The target was the bacterial ribosomal silencing factor RsfS.

Its sequence: MKEAKVRTGSAEADNAAISMECARSLDEKKAEGIVLLDLRRVNSYFDYFLIATGNSRVHCRSLARELQRVMIGKGVRSHNRPDYDSGWIVIDFGGLIVHIFTSETRDYYQLEKLWGDGDRLSY

The starting binder, a nanobody, numbered sequentially along the chain: EVQLVESGGGLVQAGGSLGLSCSASGLTASIIYMGWYRQAPGKQREFVARIDSRGSTDYADTVKGRFTISRDNAKNTVYLQMNSLKPEDTAVYYCSSPDVYANDYWGQGTLVTVSS

The two are predicted to dock like this:
């Protein structure tokens, strides 16, 4: 059960700058297909999604751990306990929800299709 | 924190039709899609159909052309219209929905029996 769901649309931790920094960190660690979505104009519940692909489950875990380190340094804790061995790792930082997929799993869920009318941010 | 409740199951003659519904309640804004799986006696659970909030659908090959999934977003309800039913469609039908946090939610199932 995730309490962050109740707070996603109102949390002060939701900002573009933090989300862009997370996207840059994934890029530095060789994540593929990095998409940062600002959903606030089209969704009343979610603020930002950061979506990326790792080339293996091990790479996905490394990417997720790196973002935890980055956000710890900013005083931001995740609101969930991610499944780091999954082909779909979700980290809920409140106003930013990170989705790290293997390629096959990303193609299956097609999150970008569902929220594709959000604003894509440069990082 | 999402609850799924199926209804509409029952006994029907081969060649007949039956409609199922699945209502979602709770924190439904996080659901990616809603779909149907079925499990016949002694068989593994198998995918039937799914629909996302924008109306995009997928079907198992075994039901294409006979089953139609639809959605009423205002009611958070999906429907499975099953036509041209065959005895091999006999199964417990489960509503299922993953959310953006990678949780899977399942209903209790509703029995569909197709007699010859």
């Amino acid at each position: 059960m995730k309490e962050a769901k109740v707070r996603t649309g109102s949390a002060e931790a939701d900002n573009a700058a933090i989300s862009m920094e997370c996207a840059r960190s994934l890029d530095e660690k060789k994540a593929e297909g990095i998409v940062l979505l600002d959903l606030r104009r089209v969704n009343s519940y979610f603020d930002y999604f950061l979506i990326a692909t790792g080339n293996s489950r091990v790479h996905c875990r490394s990417l997720a751990r790196e973002l935890q380190r980055v956000m710890i340094g900013k005083g931001v804790r995740s609101h969930n306990r991610p499944d780091y061995d999954s082909g779909w790792i979700v980290i809920d930082f409140g106003g930013l929800i990170v989705h790290i997929f293997t390629s096959e799993t990303r193609d299956y869920y097609q999150l970008e299709k569902l929220w594709g009318d959000g604003d894509r941010l440069s990082y | 924190e999402v609850q799924l409740v199926e209804s509409g199951g029952g006994l029907v003659q081969a060649g007949g039709s039956l409609g199922l519904s699945c209502s979602a309640s709770g924190l439904t804004a996080s659901i990616i899609y809603m779909g149907w799986y079925r499990q016949a006696p002694g068989k593994q659970r198998e995918f039937v159909a799914r629909i996302d909030s924008r109306g995009s659908t997928d079907y198992a090959d075994t039901v294409k052309g006979r089953f139609t999934i639809s959605r009423d977003n205002a009611k958070n309800t999906v429907y499975l219209q099953m036509n041209s039913l065959k005895p091999e469609d006999t199964a417990v039908y489960y509503c299922s929905s993953p959310d953006v946090y990678a949780n899977d939610y399942w209903g209790q199932g509703t029995l569909v029996t197709v007699s010859s």

Every structure and binding effect here came from computation, and none was measured.

The first round made two swaps in the nanobody, L27F/D99S. L27, in CDR1, had no steady contact with the target, and D99, in CDR3, only grazed the target's W88. Predicted binding was far weaker, and the variant could not be placed reliably on RsfS. The old contacts did not explain so large a loss.

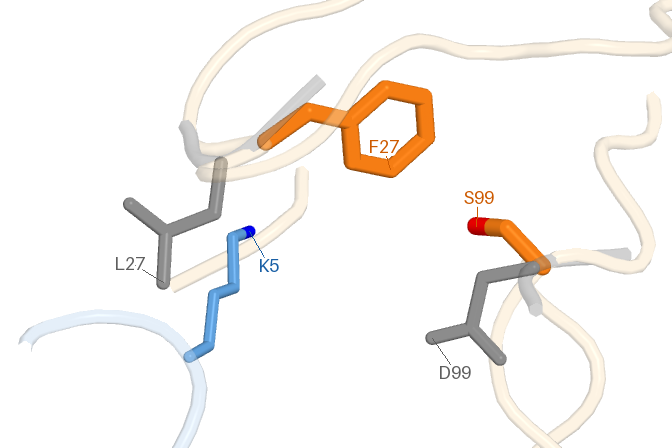
L27F/D99S overlaid on the earlier pose near target K5, with old side chains in gray, new ones in orange and target residues in blue. Here and below, any dashes link polar atoms that lie close in one sampled model; some don't hold up in repeat predictions, and the text doesn't count them.

Round two returned to the starting sequence with L27F/S30T. L27 lacked a stable partner, while nearby S30 brushed the target's F46. Predicted affinity was again much lower, with no dependable binding pose. Both rounds shared F27, so a rigid ring may have disturbed CDR1, although that swap was never tested alone.

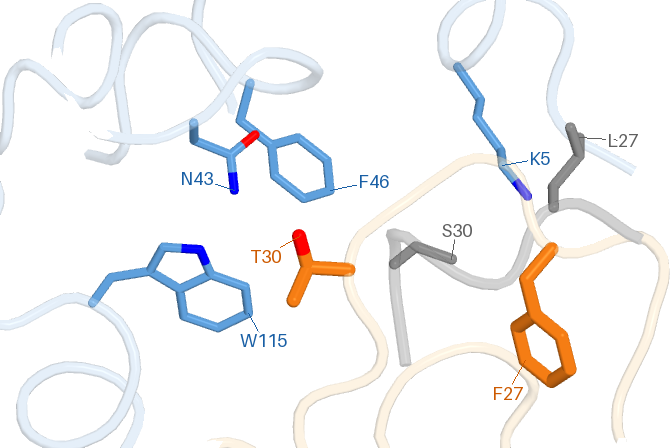
L27F/S30T overlaid on the earlier pose, with target K5, N43, F46 and W115.

Round three tried V100L/Y101H in CDR3. V100 sat against three target aromatics, F46, F49 and W115, and Y101 lay on the target's D92 and I97. This pair gave far weaker predicted binding, and no convincing complex formed. Leucine may have been too long for the aromatic cluster, or histidine too small and polar to replace the tyrosine ring.

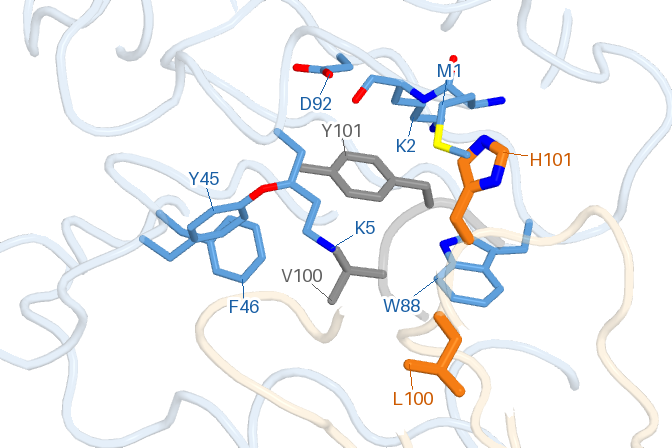
V100L/Y101H on the earlier pose, with target residues including Y45, F46, W88 and D92.

In CDR2, round four introduced R50W/S56E. R50 hydrogen-bonded to the backbone of the target's Y108, and S56 to the target's K113. Predicted affinity came out much lower, and the pose was uncertain. Glutamate beside a lysine looks attractive on paper, but any benefit may have been outweighed by trading arginine's flexible reach for a bulky indole.

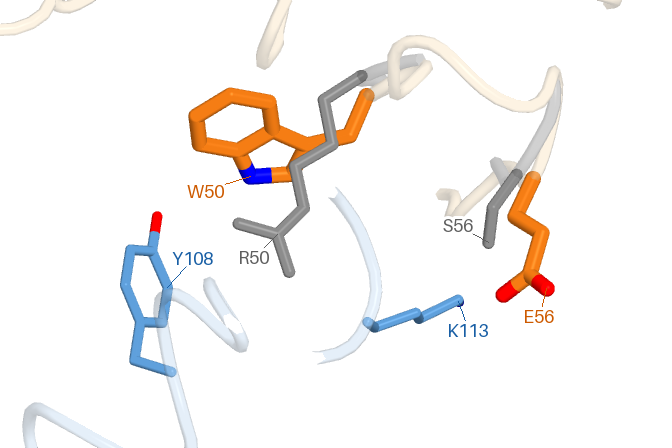
R50W/S56E on the earlier pose, beside target Y108 and K113.

Round five paired two CDR1 swaps, L27D/Y33L. L27 made no lasting contact, whereas Y33 rested against Y109 on a target helix. The result was far weaker predicted binding, without a trustworthy pose. Leucine may have covered Y109 poorly, or the new charge at 27 may have unsettled the loop.

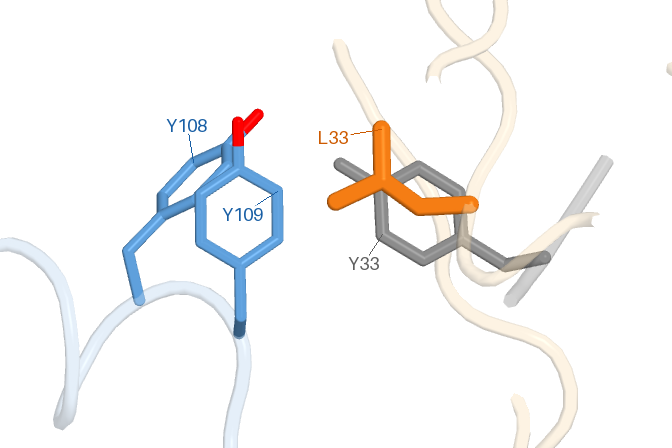
Y33L beside target Y108 and Y109.

Round six revisited those positions, the uncommitted L27 and the Y33 that leaned on target Y109, with L27M/Y33G. Predicted affinity was far lower, and the binder found no clear placement. Since methionine resembles leucine, the likelier cause was glycine, which removed the side chain at 33 altogether and made the backbone more flexible.

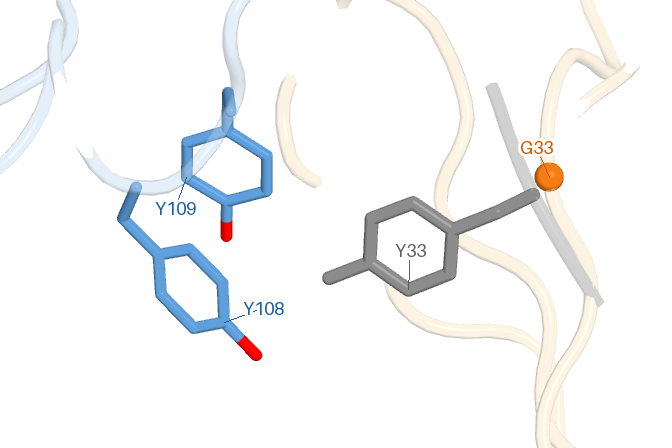
Y33G on the earlier pose, beside target Y108 and Y109.

Round seven made a single swap in CDR2, S53I, where the serine only skimmed the target's L114. Predicted binding was essentially unchanged. I53 did settle against L114, and the binder's L27 picked up a contact with target K2, but these additions apparently counted for little. The starting sequence remained the working design.

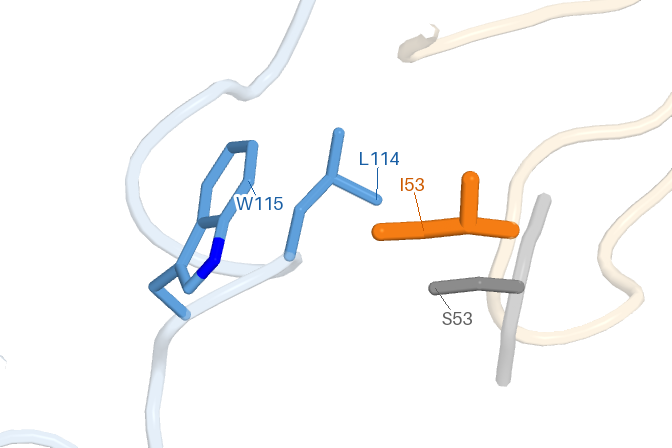
S53I with target L114 and W115.

Round eight brought I32Y/D52N. I32, in CDR1, nestled among the target's W88, L111 and L114, and D52, in CDR2, also lay against L114. Predicted binding proved much weaker, and no reliable pose emerged. A tyrosine may have overfilled that hydrophobic patch, though the loss of aspartate's charge could also have mattered.

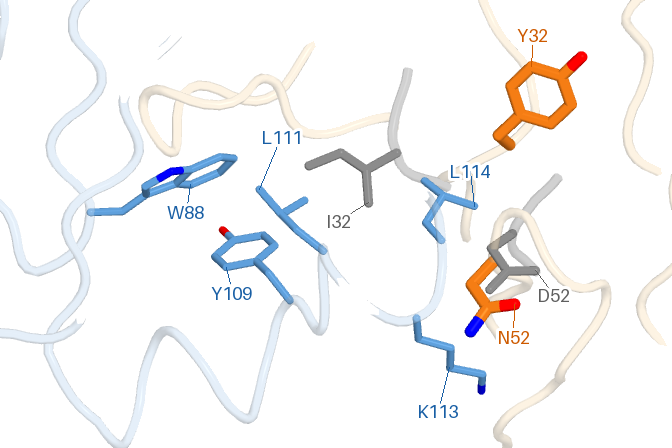
I32Y/D52N on the earlier pose, with target W88, Y109, L111, K113 and L114.

Round nine combined S53I/P98V. S53 had its faint contact with target L114, and P98, in CDR3, pressed on target Y109. Predicted affinity was higher, and this variant became the working design. V98 kept Y109 and also reached W88, while I53 now met W115. Elsewhere, the binder's Y101 gained a hydrogen bond to D92, and I32 lost touch with L111. Because S53I alone had been neutral, the gain probably came from V98 or its partnership with I53. A branched hydrophobic side chain seemed well suited to bridging two aromatic rings.

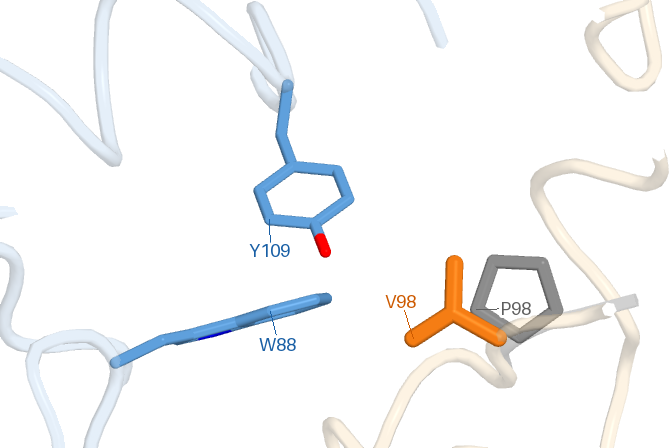
P98V with target W88 and Y109.

On that background, round ten tested Y33L/D52L. Y33 now both lay against the target's Y109 and hydrogen-bonded to its backbone, and D52 touched target L114. Predicted binding was far weaker, with the pose left in doubt. Leucine could not supply the tyrosine's side-chain hydrogen bond, and D52 may have had a role in shaping CDR2. The two effects could not be separated.

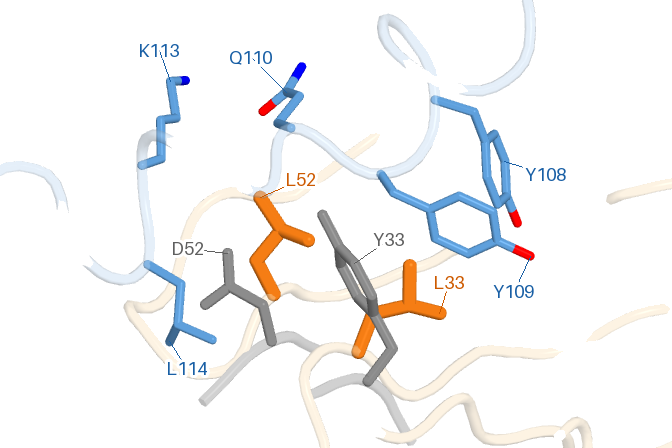
Y33L/D52L with target Y108, Y109, Q110, K113 and L114.

Round eleven was D99G, at the CDR3 position that just brushed target W88. Predicted binding was stronger, and the swap joined the working design. G99 was equally marginal at the interface, but the binder's A29 gained a contact with target Y45. Shedding a charge beside a largely hydrophobic surface may have helped, or the loop may have relaxed; the local contacts gave no answer.

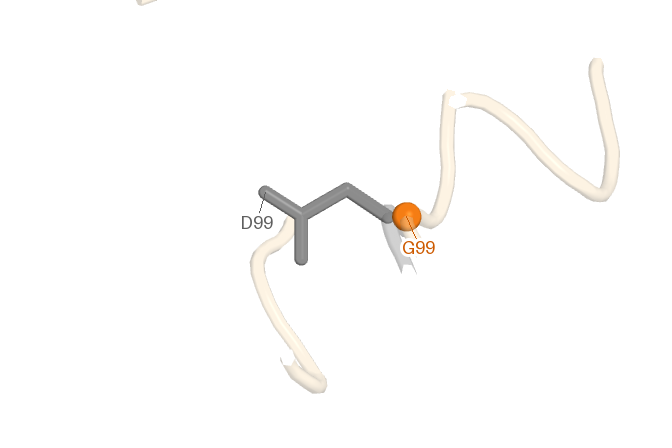
D99G, with no target residue close enough to be drawn.

Round twelve tried I32M. In the working design, I32 by now touched four target residues, W88, L111, L114 and W115. Predicted affinity was lower. M32 held the first three but not W115, and the binder also lost the contacts of A29 with Y45 and of I53 with W115. Methionine is similarly hydrophobic, so isoleucine's compact, branched shape was probably what helped seat the surrounding loops.

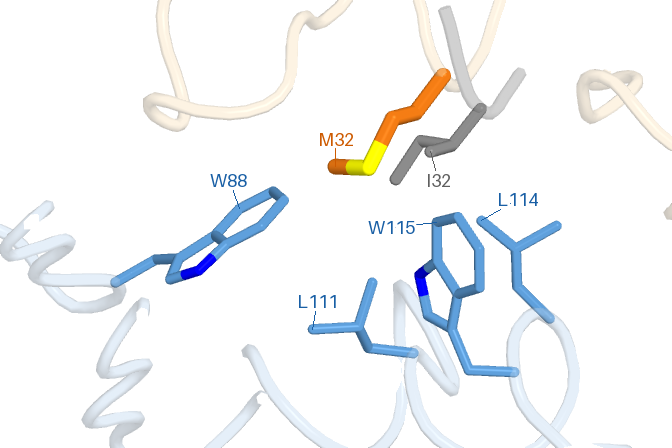
I32M among target W88, L111, L114 and W115.

In round thirteen the swaps were R50F/A102P. R50 lay along the target's Y108, and A102, in CDR3, sat against target W88. Much weaker predicted binding followed, with no credible pose. Phenylalanine gave up arginine's charge and hydrogen-bonding ability, while proline may have bent CDR3 away from W88. Either could have been responsible.

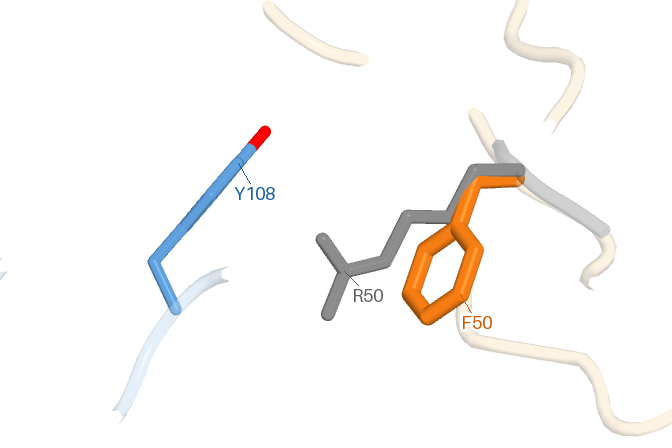
R50F on the earlier pose, beside target Y108.

Round fourteen introduced T28V/G99S. T28, in CDR1, had no consistent target partner, and G99 was only fleetingly in touch with target W88. Predicted affinity was higher, so both swaps entered the working design. Neither V28 nor S99 made a new contact, which suggested an indirect effect on loop shape that could not be assigned to either one. Serine's acceptance here also cast more suspicion on F27 in round one, though the backgrounds differed.

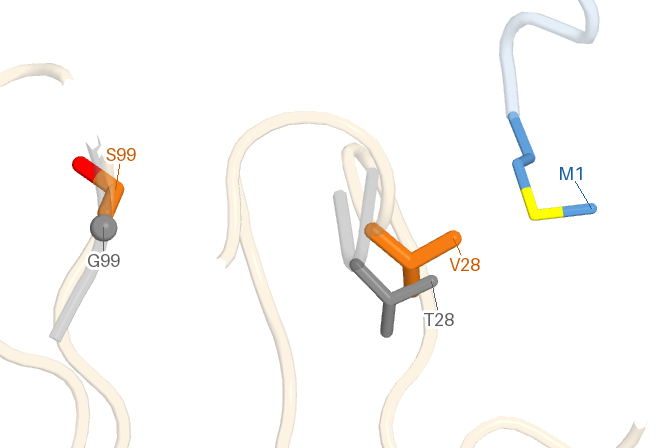
T28V/G99S near target M1.

Round fifteen tested L27D/Y101R. L27 had by this stage come to rest on the target's Y45, and Y101 still covered target D92 and I97. Predicted binding was far weaker. R101 formed a salt bridge with D92, but no longer lay against I97, and D27 had no steady contact. An exposed salt bridge was probably poor compensation for the hydrophobic contacts given up at the two positions.

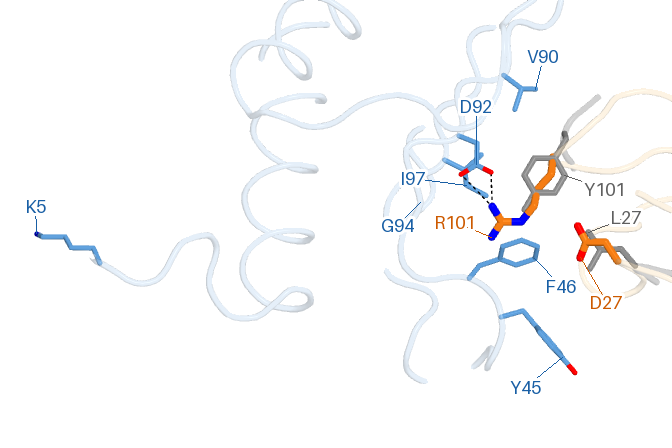
L27D/Y101R with target residues including Y45, F46, D92 and I97.

Round sixteen used I32S/Y101R. I32 filled the target patch of W88, L111, L114 and W115, and Y101 spanned target D92 and I97. Predicted affinity was much lower, and this time the pose itself was unreliable. Serine presumably left the patch poorly covered, adding to any cost of removing the tyrosine ring.

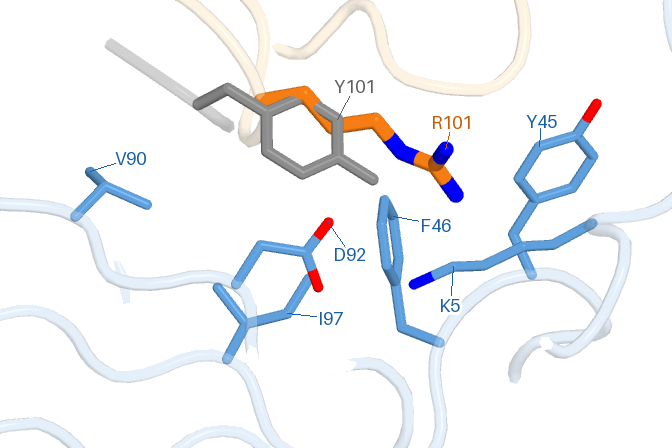
Y101R on the earlier pose, with target residues including F46, V90, D92 and I97.

Round seventeen made the swaps I32W/R50L. I32 occupied that same hydrophobic patch, while R50 both lay against target Y108 and hydrogen-bonded to it. Predicted binding was far weaker, and the binder had no well-defined placement. Tryptophan was probably too large for a site that fitted isoleucine, and leucine could not reproduce arginine's hydrogen bond.

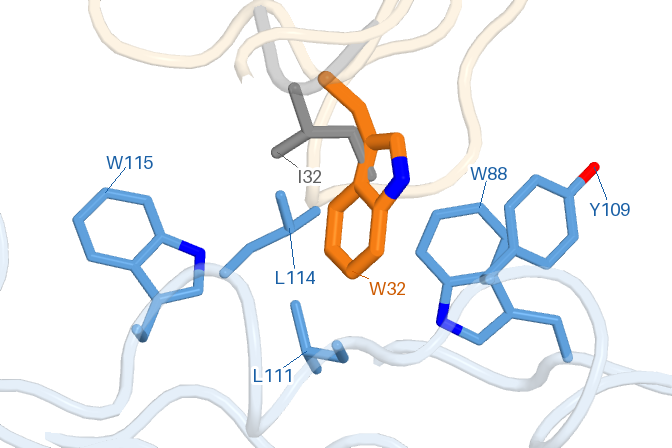
I32W with target W88, Y109, L111, L114 and W115.

Round eighteen tried Y33R/R54K. Y33 lay on the target's Y109 and bonded to its backbone. R54, in CDR2, rested on target L114, hydrogen-bonded to its backbone and formed a salt bridge with target D117. Predicted affinity stayed about the same, and the working design was kept. R33 still lay on Y109 but bonded to the backbone of Y108 instead. K54 kept the L114 contact and the salt bridge while losing the hydrogen bond. Each replacement apparently preserved enough of the original's job.

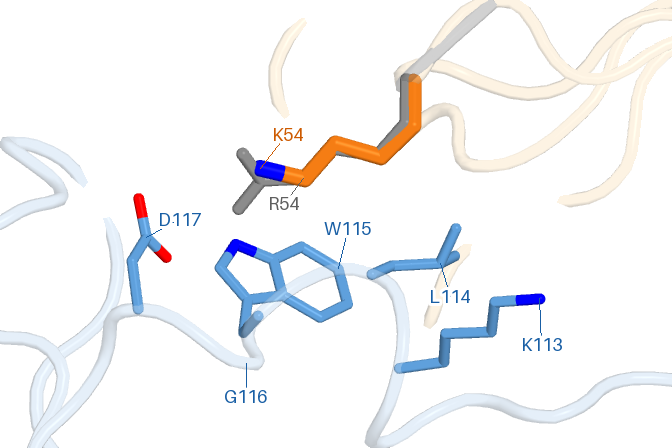
R54K with target K113, L114, W115, G116 and D117.

The best design overall was therefore the one from round fourteen, carrying T28V/S53I/P98V/D99S relative to the start. Its predicted binding was far stronger than that of the starting nanobody, and its interface was modelled with confidence.

Its sequence: EVQLVESGGGLVQAGGSLGLSCSASGLVASIIYMGWYRQAPGKQREFVARIDIRGSTDYADTVKGRFTISRDNAKNTVYLQMNSLKPEDTAVYYCSSVSVYANDYWGQGTLVTVSS

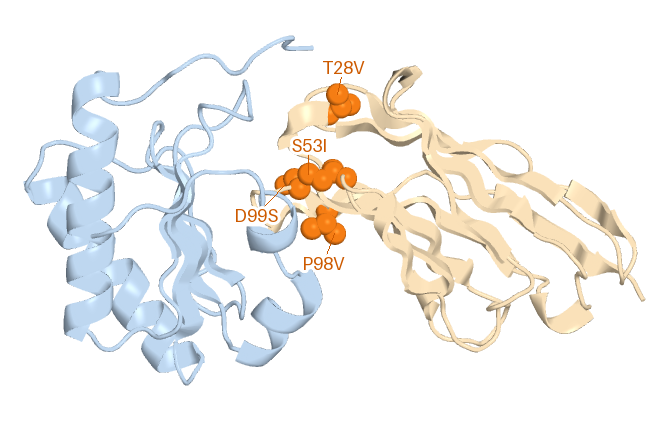
The final complex, with the target in pale blue, the binder in pale orange and side chains that differ from the start as orange spheres.

Taken together, the predictions favored modest hydrophobic side chains against the target's aromatic and leucine-rich surface. On the binder, that meant I32 against W88, L111, L114 and W115, V98 between W88 and Y109, V100 against F46 and F49, and a small A102 on W88. I53 added contact with L114 and W115, though it brought no gain alone. Y101 laid its ring over D92 and I97, and L27 and A29 covered Y45.

Around that core, the predictions favored long side chains able both to lie against the target and to make polar contacts. These were tyrosine or arginine at binder position 33 for Y109, arginine at 50 for Y108, and arginine or lysine at 54 for D117, with D52 retained beside L114. Position 99 did better with a small, uncharged residue than with aspartate.

The clearest thing to avoid was replacing I32, where even methionine lowered predicted affinity. Changing L27, R50, D52 or Y101, or putting leucine or glycine at 33, also went with much weaker predicted binding, but those warnings were less certain because each came from paired swaps.